User: The target is a bacterial recombinase, possibly a single domain of it: MAKKPNKATKELYKKAVNFGCVVCKLHMGVYTEPCIHHLTGAGMGKKSDKIIPLCHTHHQGIEGIHHIGTKKWEKKFGSQSDLAQYFLAQD

The starting nanobody is: EVQLVESGGGVVQPGGSLRLSCVASRITVSTHVMAWYRQTPGNQRDWLATIFISGSLSYADSVKGRFTVSRDNAKNTVYLQMNSLRPEDTALYYCRDPVKDYWGQGTLVTVSS

Where do they meet?

Expert: On a mostly helical surface of the target, around Leu26 and His27 and the stretch from Lys76 to Tyr86. Numbering runs sequentially along each chain, without an antibody scheme. Structures and outcomes alike are computed rather than measured, with each effect coming from a comparison of predicted interfaces. Every step makes substitutions in the template, the best nanobody so far.

User: What does p.Ser54Phe with p.Val99Ile do? Ser54 in CDR2 hydrogen-bonds to target Asp82, and Val99 in CDR3 rests against target Phe19, Tyr86 and Gln90.

Expert: By the model, this variant is much less likely to bind. It has no reliable placement on the target. Phenylalanine cannot replace the serine's hydroxyl, which may matter, but either substitution could be responsible.

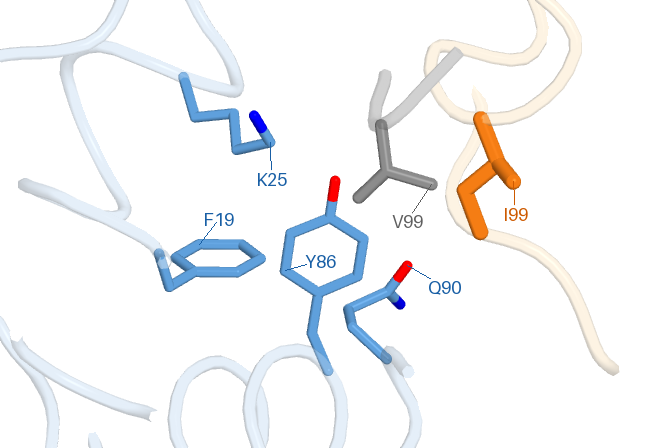
The p.Val99Ile site near Phe19, Tyr86 and Gln90, with the old side chain gray, the new one orange and target residues blue. In every panel, a dashed line is a polar contact in that particular model; only those that persist from model to model count as bonds in the text.

User: And p.Pro98Phe? This CDR3 proline touches target Leu26 and Tyr86.

Expert: Predicted binding becomes far less likely, and no dependable complex emerges. The aromatic ring may be too large for the space.

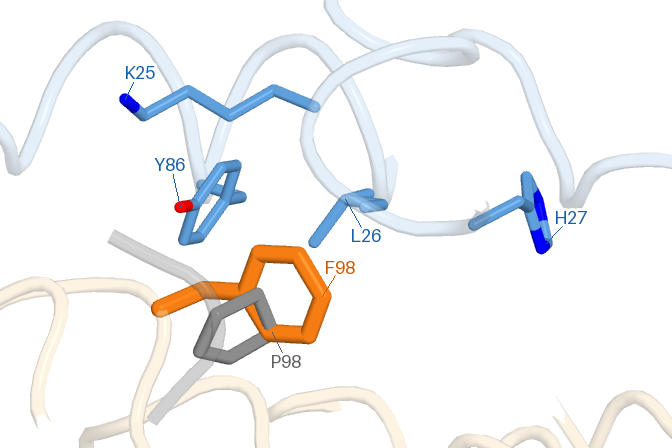
The p.Pro98Phe substitution beside target Lys25, Leu26, His27 and Tyr86.

User: Suppose p.Pro98Phe comes with p.Ser56Arg, replacing another CDR2 serine bonded to target Asp82?

Expert: Again the model makes binding much less likely and cannot settle on a pose. Phe98 does that alone, so this says little about arginine.

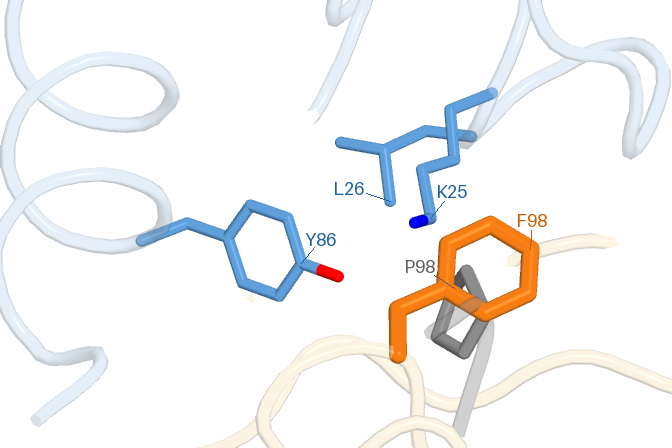
Position 98 with p.Pro98Phe, near target Lys25, Leu26 and Tyr86.

User: What about p.Pro98Ile, at that same contact with target Leu26 and Tyr86?

Expert: It too is far less likely to bind, by the model, and its placement is uncertain. A branched side chain may crowd the site, or the loop may miss proline's rigidity.

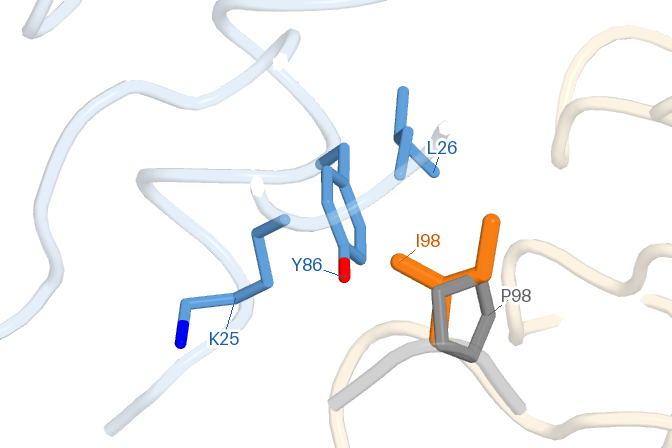
The p.Pro98Ile variant laid onto the template's pose, with target Lys25, Leu26 and Tyr86.

User: Next is p.Ser58Leu with p.Val99Gln. Ser58 in CDR2 only grazes target Lys76, while Val99 meets target Phe19, Tyr86 and Gln90.

Expert: The model finds this pair much more likely to bind, and it becomes the template. Leu58 lies against target Lys76, Phe77 and Gly78, while Gln99 keeps Phe19 and Tyr86 but leaves Gln90. Leucine plausibly covers nonpolar surface that serine cannot reach, though the step does not separate the two contributions.

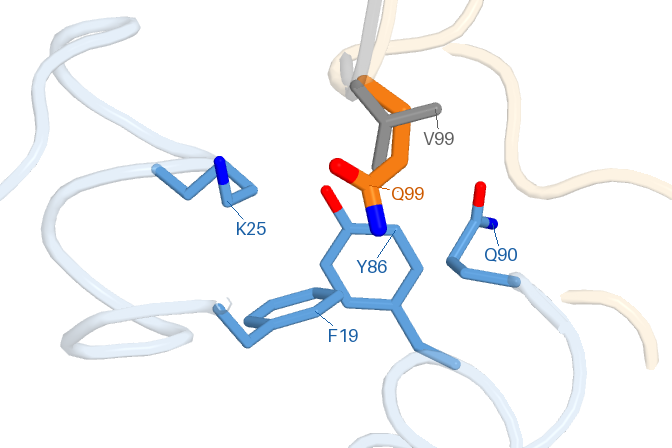
The p.Val99Gln substitution among target Phe19, Lys25, Tyr86 and Gln90.

User: How does p.Ser56Leu with p.Leu58Ile fare? Ser56 bonds to target Asp82, and Leu58 covers target Lys76, Phe77 and Gly78.

Expert: Binding is much less likely, by the model. Leu56 touches target Gly78, Ser79 and Asp82 without the hydrogen bond, and Ile58 reaches only Phe77. The binder's Ile53 also loses target Gln85. The missing bond and the reduced packing could both contribute.

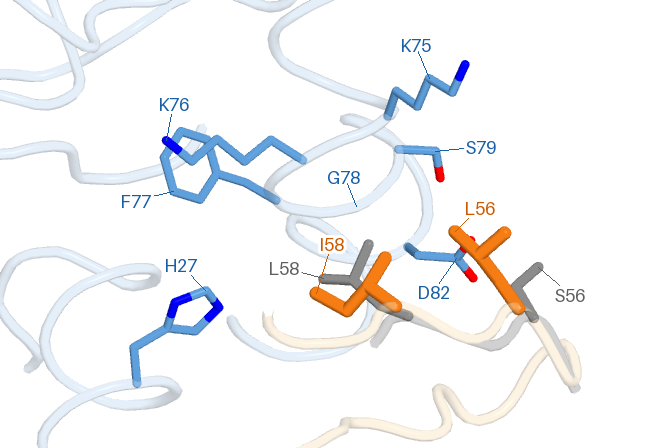
The p.Ser56Leu and p.Leu58Ile substitutions near target Lys76, Phe77, Gly78, Ser79 and Asp82.

User: And p.Ser54Lys with p.Ser56Gly, replacing both serines that bond to target Asp82?

Expert: That variant is less likely to bind in the prediction. Lys54 lies against target Gln85 rather than pairing with Asp82, which Gly56 only brushes, and the binder's Phe52 loses target Gly78. Short hydrogen-bond donors seem to suit this carboxylate better.

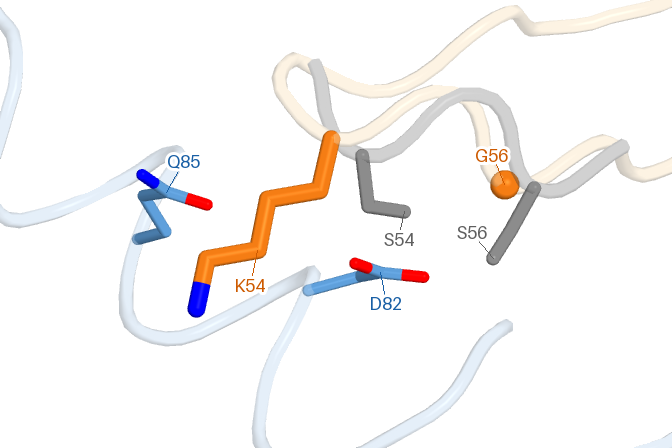
The p.Ser54Lys and p.Ser56Gly substitutions beside target Asp82 and Gln85.

User: What happens with p.Ile53Tyr? This CDR2 isoleucine leans on target Gln85.

Expert: The modelled chance of binding falls. Tyr53 keeps target Gln85 and adds Ala89, so the contacts do not explain the decline.

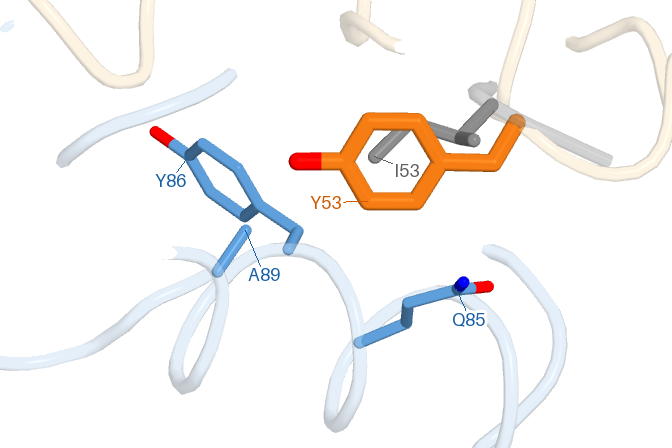
The p.Ile53Tyr substitution near target Gln85, Tyr86 and Ala89.

User: And p.Phe52Val? Phe52 in CDR2 sits among target Leu26, Gly78, Asp82 and Leu83.

Expert: With valine the nanobody is far less likely to bind, by the model, and has no trustworthy pose. The ring probably fills a largely hydrophobic hollow that valine is too short to span.

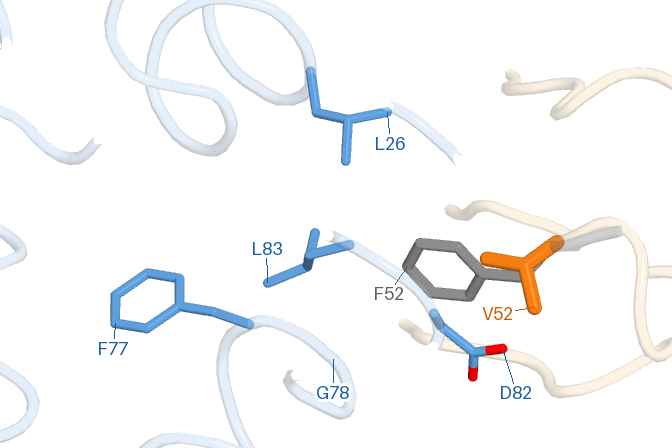
The p.Phe52Val variant laid onto the template's pose, with target Leu26, Gly78, Asp82 and Leu83.

User: What of p.Val33Phe with p.Pro98Ile? Val33 in CDR1 touches target Tyr86, and in this template Pro98 touches target Leu26.

Expert: The model rates the pair much less likely to bind. Phe33 meets target Gln85 and Tyr86, and Ile98 meets Leu26 and Tyr86. The binder's Leu58 gains target His27, while its Ile53 loses Gln85. Added bulk may shift the nanobody, though Ile98 is already unfavorable alone in the starting design.

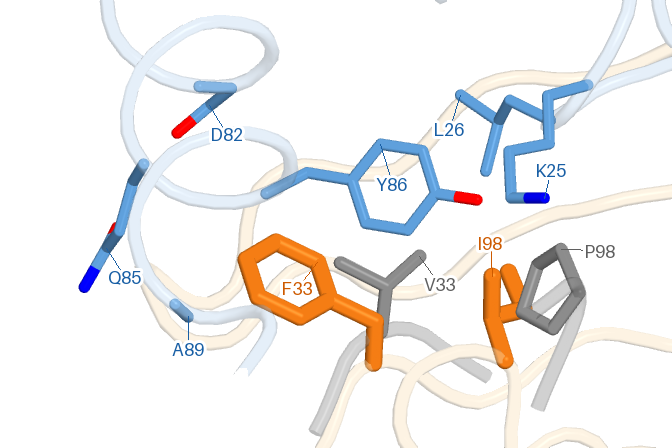
The p.Val33Phe and p.Pro98Ile substitutions around target Leu26, Gln85 and Tyr86.

User: How about p.Val33Tyr with p.Ser56Gln, changing the contact with target Tyr86 and a bond to target Asp82?

Expert: Binding comes out far less likely in the model, with no credible arrangement of the chains. Both side chains grow, so crowding is possible at either position.

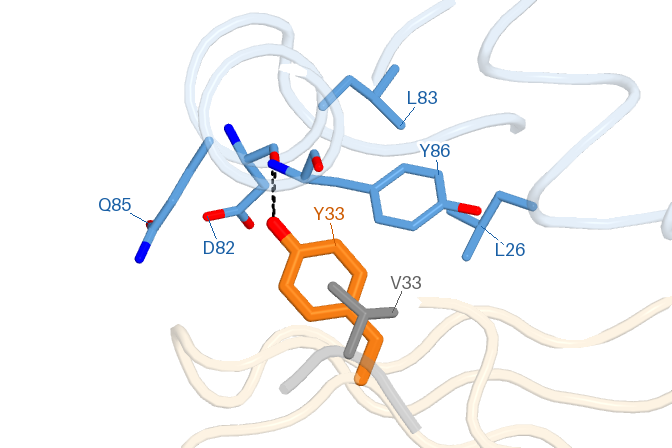
The p.Val33Tyr substitution near target Leu26, Asp82, Gln85 and Tyr86.

User: And p.Val33Lys with p.Pro98Ile, where the old residues touch target Tyr86 and Leu26 respectively?

Expert: This is also much less likely to bind, by the model, and the pose is unresolved. A charge may sit poorly at a nonpolar contact, but Ile98 could account for the result by itself.

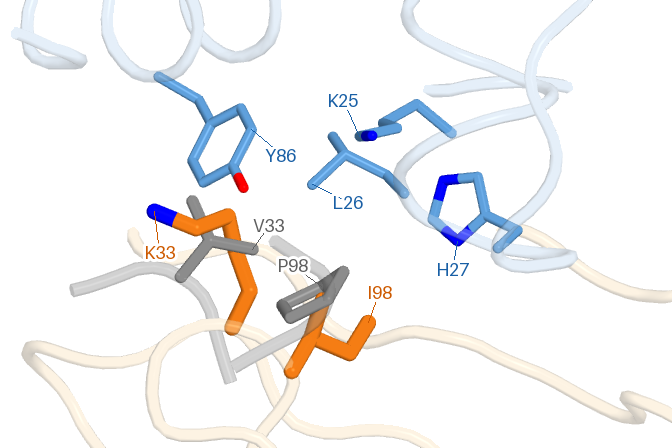
The p.Val33Lys and p.Pro98Ile substitutions beside target Lys25, Leu26, His27 and Tyr86.

User: What does p.Pro98Ala do to the proline resting on target Leu26?

Expert: It makes binding more likely, by the model, and is carried into the template. Ala98 packs against target Tyr86 and hydrogen-bonds to it through its own backbone. The binder's Arg96 gains hydrogen bonds to the backbone of target Lys25 and Leu26. Replacing proline frees a backbone NH, but phenylalanine and isoleucine do that too, so alanine's small size is probably what lets the loop settle.

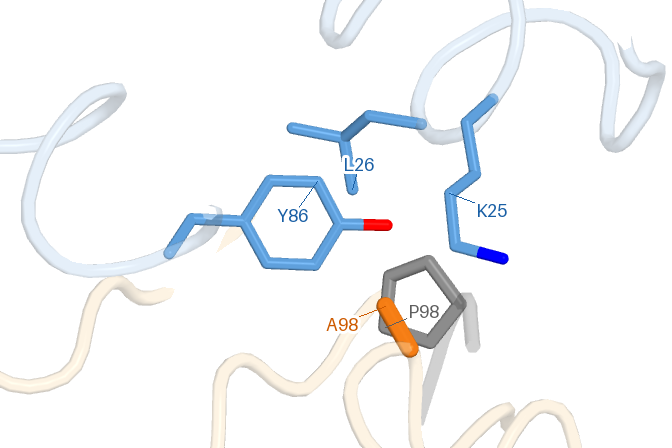
The p.Pro98Ala substitution near target Lys25, Leu26 and Tyr86.

User: Then p.Phe52Tyr with p.Ser54Asp? Phe52 contacts target Leu26, Gly78, Asp82 and Leu83, and Ser54 bonds to that Asp82.

Expert: The prediction is a variant far less likely to bind, with no convincing pose. Asp54 could repel target Asp82, and tyrosine's hydroxyl may not fit the hollow. Neither effect is isolated.

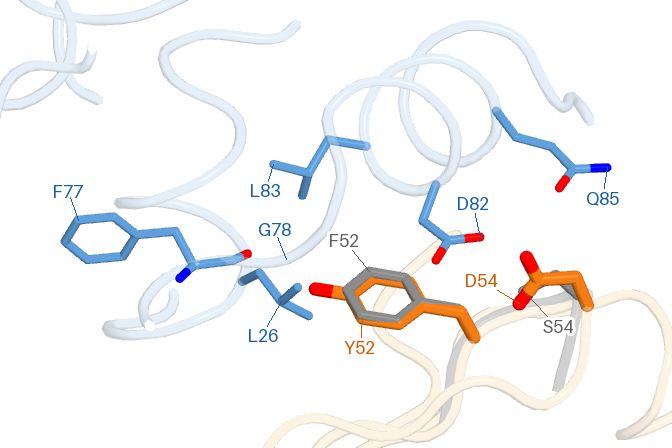
The p.Phe52Tyr and p.Ser54Asp variant laid onto the template's pose, with target Leu26, Gly78, Asp82 and Leu83.

User: What about p.Ser54Gly with p.Leu58Pro, at the bond to target Asp82 and the patch of target Lys76, Phe77 and Gly78?

Expert: By the model, it is about as likely to bind as the template, which stays. Gly54 bonds to target Asp82 through its backbone, and Pro58 retains Phe77 and Gly78. The binder's Ser56 gains contact with target Gly78 and hydrogen bonds to Ser79. Meanwhile binder residues Thr50, Phe52 and Ile53 lose target Leu26, Gly78 and Gln85 respectively. The gains and losses appear to cancel.

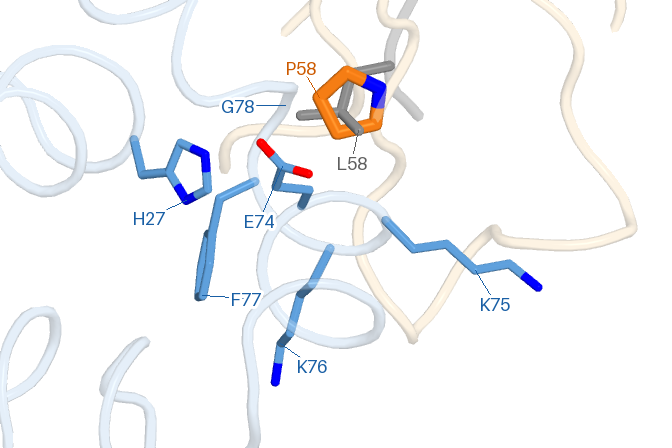
The p.Leu58Pro substitution beside target Lys76, Phe77 and Gly78.

User: And p.Val33Tyr alone, at the contact with target Tyr86?

Expert: Modelled binding is much less likely. Tyr33 touches target Gln85 and Tyr86 and bonds to the Tyr86 backbone. However, binder residues Phe52, Ile53 and Gln99 lose their packing on target Gly78, Gln85 and Tyr86 respectively. The large ring seems to win its own contacts by displacing its neighbors.

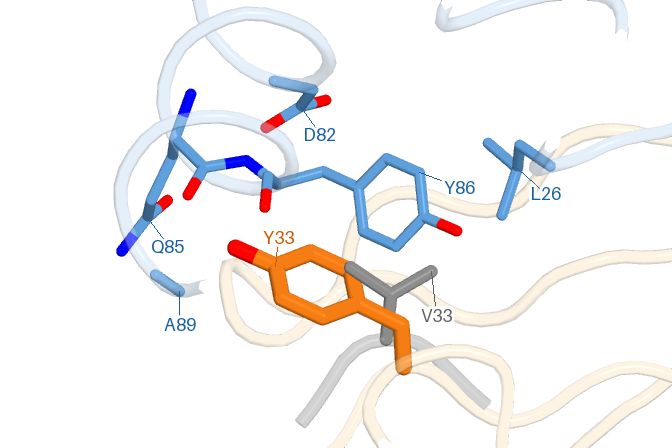
The p.Val33Tyr substitution among target Asp82, Gln85, Tyr86 and Ala89.

User: Which design is best overall?

Expert: The one carrying p.Ser58Leu, p.Pro98Ala and p.Val99Gln. By the model, it is far more likely to bind than the start, and its interface is confidently predicted.

Its sequence is: EVQLVESGGGVVQPGGSLRLSCVASRITVSTHVMAWYRQTPGNQRDWLATIFISGSLLYADSVKGRFTVSRDNAKNTVYLQMNSLRPEDTALYYCRDAQKDYWGQGTLVTVSS

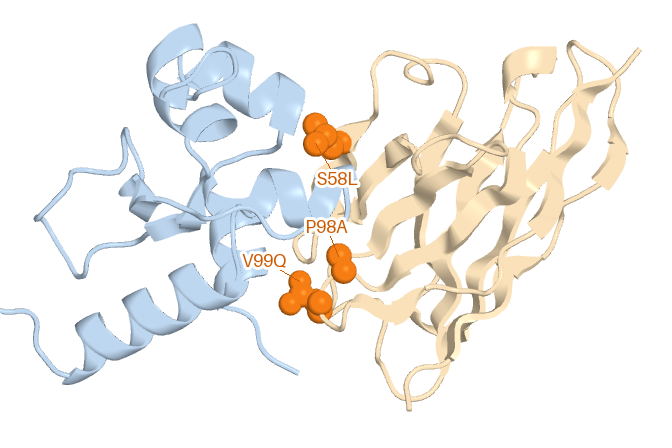
The whole final complex, with the target pale blue, the binder pale orange and the side chains that differ from the start as orange spheres.

User: So what does this target want from a binder?

Expert: The predictions favor phenylalanine at binder position 52, against target Leu26 and Leu83, with small hydrogen-bond donors at 54 and 56 for target Asp82. Serines serve there, although glycine's backbone can stand in at 54, at least alongside Pro58. Leucine at 58 covers target Lys76 to Gly78, and isoleucine is preferred to tyrosine at 53, beside target Gln85.

Around target Tyr86, they favor compact Val33 and Ala98, along with Gln99, which arrives together with Leu58 and finally bonds to the Tyr86 backbone. The binder's Tyr37 and Arg96 hold the target backbone at Leu26, and its Trp47 rests on target His27, though none of these is varied.

The predictions argue against bulk at 33 or 98, shrinking 52 and, less certainly, giving up the bonds to target Asp82. Extra contacts from one larger side chain are no sure gain, especially when its neighbors lose theirs.